Q: The target is a putative PIN family toxin component of a toxin-antitoxin system from Rubrivirga, possibly a single domain of it.

Target sequence: MSSPRCVVDTNVLISAGLFRDRGPRRLVEWVIRYGTLLASEETVKEFRSRFVGRDKFDRYLPKESREEFVVEVIEDSEVVAVTTRLALCRDPDDDRFAELALDGAADVVVTGNTRDFPADIRGIPVVTPAAFVERYVGR

Starting nanobody, numbered sequentially along the chain: EVQLVESGGGLVQAGGSLGLSCSASGLDFSFYRMGWYRQAPGKQREFVARIRKNGRAFYADTVKGRFTISRDNAKNTVYLQMNSLKPEDTAVYYCSSKFVFQGAYWGQGTLVTVSS

The two are predicted to dock like this:
């Protein structure tokens, strides 16, 4: 089996940027190192907007540090041209991750909020960060 | 310990070509973005080219069309082919490696001098 192609939702990416010694950071590092982190124009825009473009993280990290993290993650990702449009998620704003997963030929979607997604996306499993770490990264 | 060792620098006439290489050790090369930066006397180090682990390359506007970065993961080596060289390209050229969550590693540099 070749290395997995992974869609990782925005909240997991933000957690990886904020918290040095937690599961989300380990997961994102593993995916970039051993797999393929998938991204799209829409998911990049959302990630930057939410992590850098809002003031709520100012007390935790300077904007410059948050921008650097976003740039570094995107530099180490595969950006996919997404054309598919879906209406699968409870929150319509999460459909972009399903669309990316399909058009990017993802092996897995990683989200802390699996309840907003169908159980799978046309055969692509949706798992929590903890489940991903247990299966791929080890303990 | 990580070591990046550049080679291939030297004196070349304007309009000429020169190939640089950078051998990496002490890291798992295939996981890293590799890059070339340069520093002319009295100036800040500036970006020249970067290549991702998947082979996708990015260039500074000043070198686009003239320089080509490539990598050979089996040899733990990154290359910079420099064509149509100009006196303005005279600088010490530094190899770099980068991975998200980590600071950059740097080589000691190789001098490129382009004479008119």
């Amino acid at each position: 089996m070749s290395s997995p192609r992974c869609v990782v939702d925005t909240n997991v990416l933000i957690s990886a940027g904020l918290f040095r010694d937690r599961g989300p950071r380990r997961l994102v590092e593993w995916v970039i190192r051993y797999g393929t982190l998938l991204a799209s124009e829409e998911t990049v825009k959302e990630f930057r907007s939410r992590f850098v473009g809002r003031d709520k993280f100012d007390r935790y990290l300077p904007k410059e540090s948050r921008e650097e993290f976003v740039v570094e993650v995107i530099e180490d990702s595969e950006v996919v041209a997404v054309t598919t449009r879906l209406a699968l998620c409870r929150d319509p704003d999460d459909d972009r991750f399903a669309e990316l997963a399909l058009d990017g030929a993802a092996d897995v979607v990683v989200t802390g909020n699996t309840r907003d997604f169908p159980a799978d996306i046309r055969g692509i499993p949706v798992v929590t960060p903890a489940a991903f770490v247990e299966r791929y990264v080890g303990r | 310990e990580v070591q990046l060792v550049e080679s291939g620098g030297g004196l070349v006439q304007a309009g000429g070509s020169l190939g640089l290489s950078c051998s990496a050790s002490g890291l798992d090369f295939s996981f890293y973005r590799m890059g070339w930066y340069r520093q002319a006397p009295g100036k800040q180090r500036e970006f020249v080219a970067r290549i991702r682990k998947n082979g996708r390359a990015f260039y500074a506007d000043t070198v686009k069309g003239r320089f080509t970065i490539s990598r050979d993961n089996a040899k733990n080596t990154v290359y910079l082919q420099m064509n149509s060289l100009k006196p303005e390209d005279t600088a010490v050229y530094y190899c770099s490696s980068k991975f998200v969550f980590q600071g950059a590693y740097w080589g000691q540099g190789t001098l490129v001098t382009v004479s008119s």

A: All structures and binding outcomes here are predictions drawn from modeled complexes, not measurements.

Q: How does the first design, F31K/F101Y, fare?

A: It scores below the starting design. The binder's F31, in CDR1, lies against target R33 and Y34, while F101, in CDR3, packs against target R25, V28, E29 and F69. Lysine brings a positive charge near a target arginine, and tyrosine adds a hydroxyl where the contacts are largely nonpolar. Either could be unfavorable, but the mutant has no reliable pose to show which.

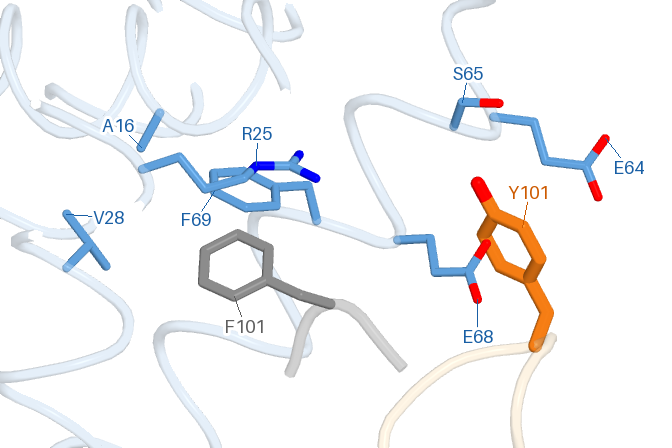
F101Y, with the variant laid onto the earlier design's pose near target R25, V28 and F69; the old side chain is gray, the new one orange and the target's residues blue. These views use one predicted model apiece and draw its polar contacts as dashes; some don't hold up in repeat predictions, and the text doesn't count them.

Q: What happens with R50Y/F99Y?

A: This also scores below the start. In CDR2, the binder's R50 forms a salt bridge with target E75, which a neutral tyrosine cannot reproduce. In CDR3, F99 rests on target E29, I32 and R33, and the mutation makes its ring more polar. The lost charge pair is a plausible cost, though the new complex is too uncertain to confirm it.

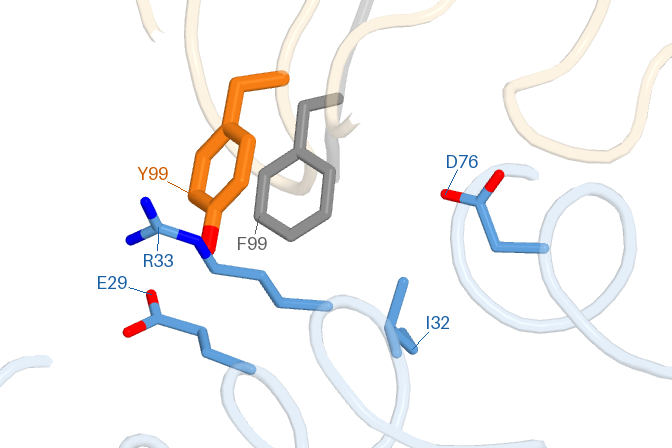
F99Y beside target E29, I32 and R33.

Q: And R33L/F99H?

A: The pair scores below the starting nanobody. The binder's own R33, in CDR1, makes salt bridges with target E72 and D76 and packs against E75 and D76. Leucine offers this acidic patch no countercharge, and histidine at 99 is a more polar partner for target I32. Both might weaken predicted binding, and no dependable pose emerges.

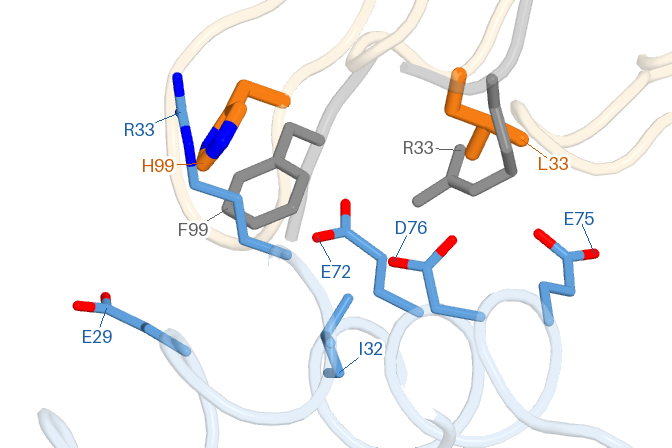
R33L/F99H with target I32, R33, E72, E75 and D76.

Q: F99L/F101L replaces both CDR3 phenylalanines with leucine. What is the result?

A: It scores below the start, with no clear placement on the target. The original rings cover neighboring helical surface, F99 around target I32 and F101 around V28 and F69. Leucine remains hydrophobic but is smaller and lacks a flat face, so hydrophobicity alone seems insufficient in at least one of these positions.

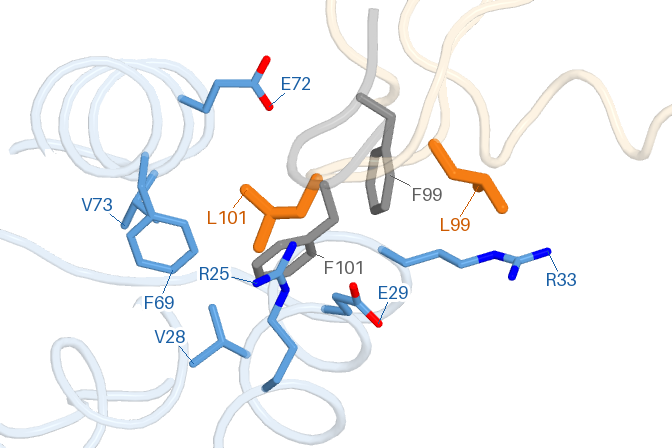
F99L/F101L near target R25, V28, E29, R33 and F69.

Q: What about isoleucine at both, F99I/F101I?

A: Again the design scores below the original. Isoleucine branches close to the backbone, so it would meet target I32 from position 99, and V28 and F69 from position 101, with a different shape than a ring. The binding mode is unresolved, and the two mutations cannot be judged separately.

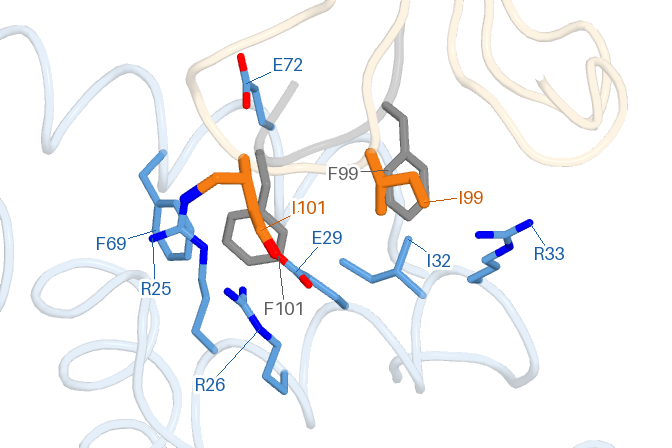
F99I/F101I among target R25, E29, I32, R33 and F69.

Q: Where does R52Y/F101W land?

A: It scores below the starting design. The binder's R52, in CDR2, engages target E75 through packing, a salt bridge and a hydrogen bond to its backbone. Tyrosine gives up the charge that suits that residue. Tryptophan keeps position 101 aromatic but may be too bulky between target R25, V28 and F69. Without a trustworthy pose, both explanations are inferences.

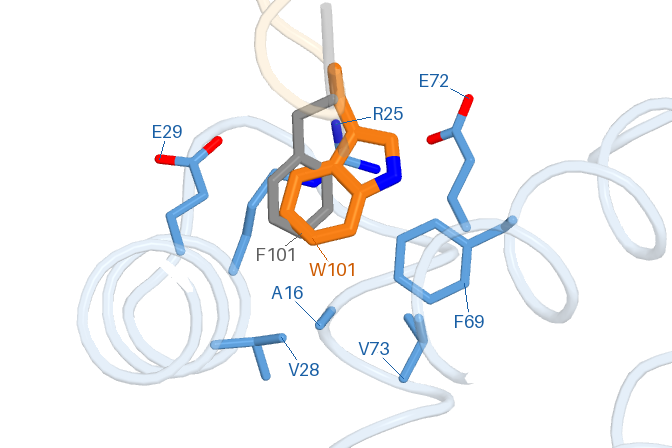
F101W with target R25, V28, E29 and F69.

Q: How does F31G/F99W compare?

A: The start stays ahead, as this design scores below it. Glycine removes the binder side chain that touches target R33 and Y34, and may loosen CDR1. Tryptophan puts a larger ring system where F99 meets target E29, I32 and R33. Lost packing or crowding could be responsible, but the prediction settles on no firm arrangement.

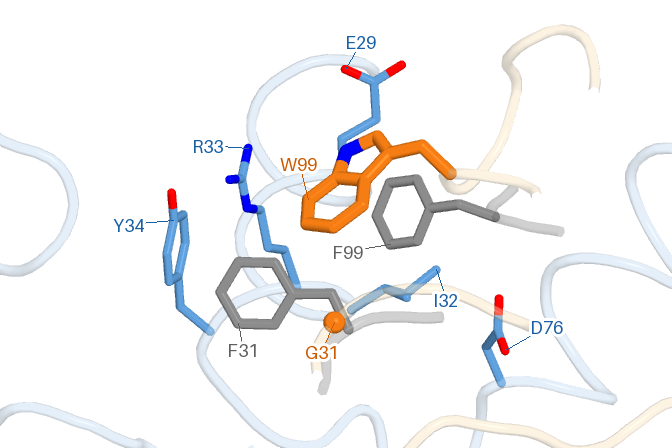
F31G/F99W near target E29, I32, R33 and Y34.

Q: Next is Q102E/G103P, in CDR3. What does it do?

A: It scores above the start and becomes the best design so far, so both mutations carry forward. The binder's Q102 only grazes target R33, whereas glutamate, similar in size but negative, forms a salt bridge with it. The binder's K98 also gains a salt bridge with target E72. Neither glycine nor proline at 103 keeps in contact with the target, though proline may stiffen the loop. The new charge pairs are a reasonable explanation, but neither mutation can take the credit alone.

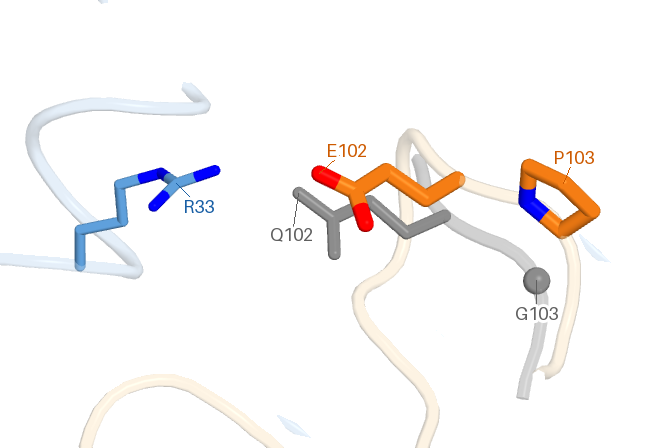
Q102E/G103P with target R33.

Q: On that background, how does F99M/F101L fare?

A: It scores far below the best design so far. Flexible methionine replaces the ring lying on target E29, I32 and R33, and leucine replaces the one on R25, V28, E29 and F69. No convincing pose remains, which suggests that the added charge pairs cannot make up for altering this packing.

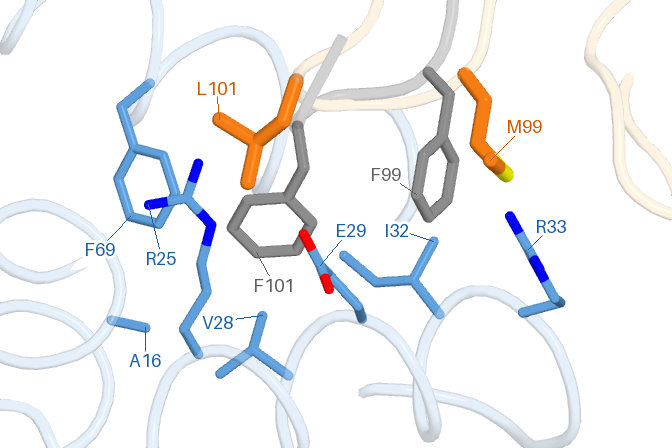
F99M/F101L with target R25, V28, E29, I32, R33 and F69.

Q: What comes of R33D/F101L?

A: This too scores far below the best design so far. Aspartate reverses the charge of the binder's R33, so its salt bridges with target E72 and D76 would be expected to give way to repulsion. Leucine again takes the ring away from target V28 and F69. The model cannot place the mutant with confidence, and either change could account for the drop.

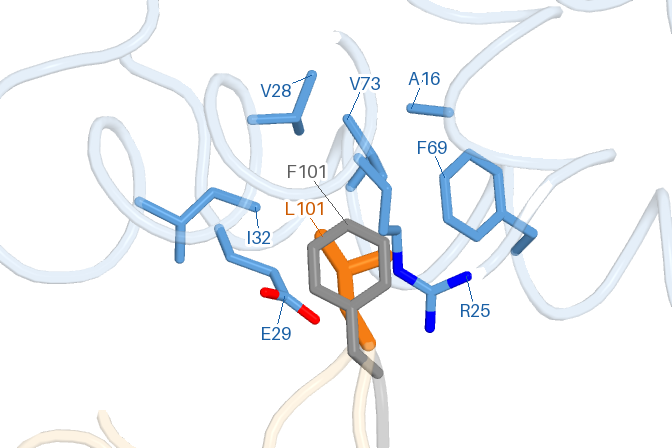
F101L near target A16, R25, V28, E29 and F69.

Q: And K98T/F101S?

A: By a wide margin, it scores below the best design so far. The binder's K98 packs against target E72 and pairs with its charge, while threonine is short and neutral. Serine at 101 is small and polar, with little to offer target V28 and F69. CDR3 probably loses both a charge pair and a hydrophobic anchor, although its new position is uncertain.

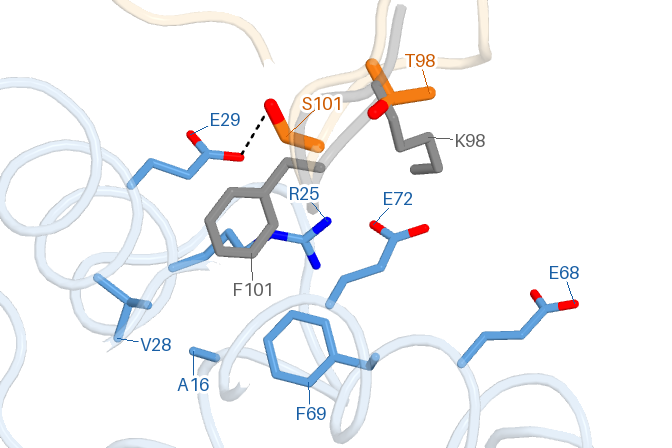
K98T/F101S with target R25, V28, F69 and E72.

Q: What is the outcome for F31V/F99I?

A: It scores above the best design so far and takes its place, with both mutations kept. The binder's V31 still packs against target R33 but lacks the old ring's contact with Y34. I99 holds on to target I32 and R33 and lets go of E29. Next door, the binder's V100 gains contact with target I32 and loses V73. Smaller, branched side chains may let the loops settle differently, but the contacts do not clearly explain the gain.

F99I also appears in the lower-scoring F99I/F101I design. That casts suspicion on F101I, though the two designs differ at other positions too.

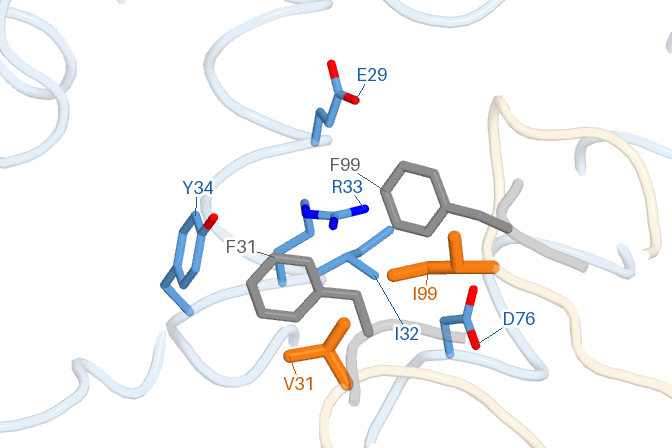
F31V/F99I beside target E29, I32, R33 and Y34.

Q: How about F101L/E102I?

A: That design scores far below the best design so far, in which the binder's F101 touches target A16 as well as R25, V28, E29 and F69. E102 pairs with target R33 but also sits near the like-charged E29. Isoleucine would remove that repulsion along with the salt bridge, while leucine would cover less of the surface under F101. Any relief appears to be outweighed, and no reliable complex is predicted.

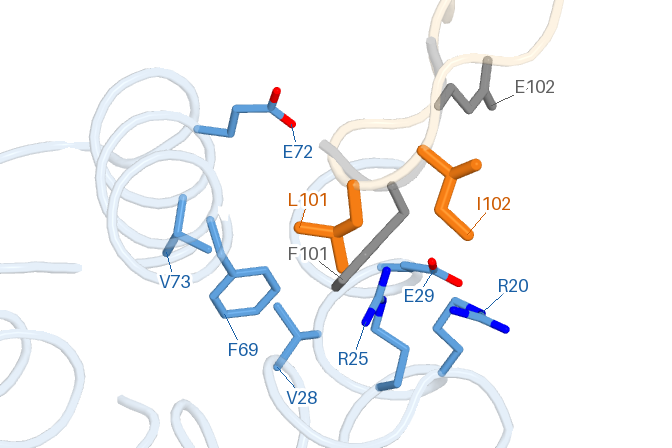
F101L/E102I with target R25, V28, E29 and F69.

Q: What does K53F/F101L give?

A: It scores far below the best design so far, again without a settled pose. The binder's K53, in CDR2, hydrogen-bonds to the backbone of target I32 and G35, where a helix gives way to a loop. A phenylalanine side chain cannot donate such bonds. Since F101L comes with it, the cost of losing the lysine cannot be separated from that of losing the ring.

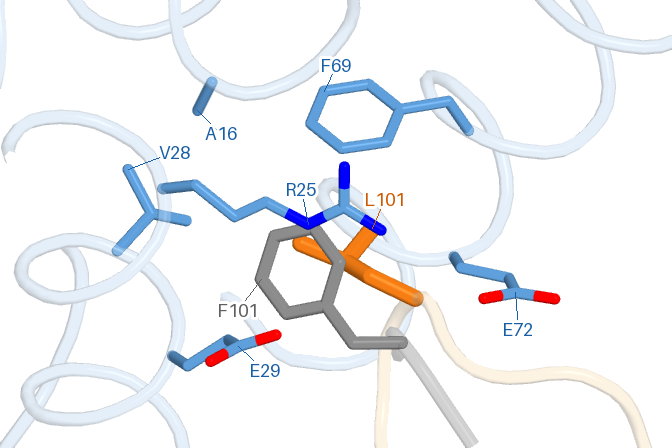
F101L among target A16, R25, V28, E29 and F69.

Q: How does D28E/R56V fare?

A: It scores above the best design so far, and both mutations are kept. The binder's D28, in CDR1, has no lasting contact with the target. Glutamate carries the same charge one carbon farther out, and it packs against target Y34 and hydrogen-bonds to it. Position 56, in CDR2, makes no stable contact as either arginine or valine. The longer reach at 28 plausibly helps, though an indirect effect of R56V cannot be excluded.

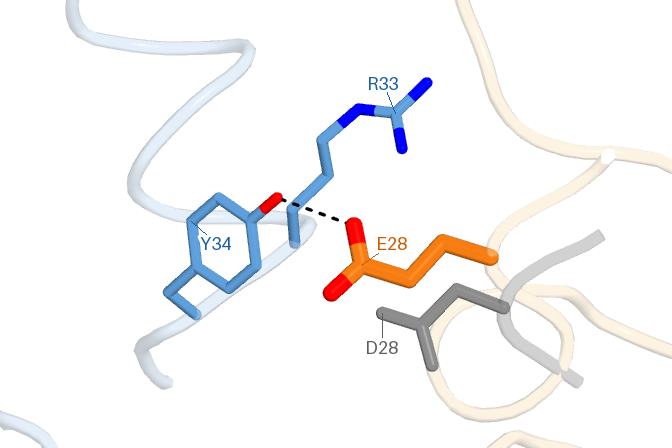
D28E near target R33 and Y34.

Q: Which design is best overall?

A: The one carrying D28E/F31V/R56V/F99I/Q102E/G103P. It scores far above the start, and its predicted interface is moderately confident.

Final sequence: EVQLVESGGGLVQAGGSLGLSCSASGLEFSVYRMGWYRQAPGKQREFVARIRKNGVAFYADTVKGRFTISRDNAKNTVYLQMNSLKPEDTAVYYCSSKIVFEPAYWGQGTLVTVSS

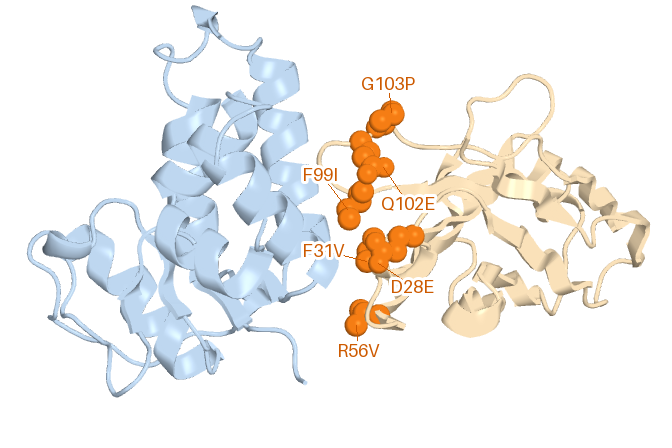
The whole final complex, with the target pale blue, the binder pale orange and the side chains that differ from the start as orange spheres.

Q: What does this target want from a binder?

A: The predictions favor hydrophobic CDR3 residues on its helical surface, surrounded by matching charges. The binder's F101 covers target A16, R25, V28, E29 and F69. Every design replacing it with tyrosine, tryptophan, leucine, isoleucine or serine scores below the design it comes from, although each carries a second mutation. Beside it, V100 packs against target I32, F69 and E72, with a backbone hydrogen bond to D76. Positions 31 and 99 need not be aromatic, since valine and isoleucine together do well against target R33 and its neighbors.

On the acidic side, the models favor keeping the binder's R33 for target E72 and D76, K98 for E72, and R50 and R52 for E75. The binder's K53 supplies hydrogen bonds to the target backbone at I32, R33 and G35. Glutamate appears to suit binder position 102, opposite target R33 despite the nearby E29, and position 28, where it reaches target Y34.

The predictions argue against replacing F101, neutralizing or reversing the positive charges that face the acidic patch, and removing the hydrogen-bond donor at 53. Because all mutations come in pairs, each of these preferences remains an inference.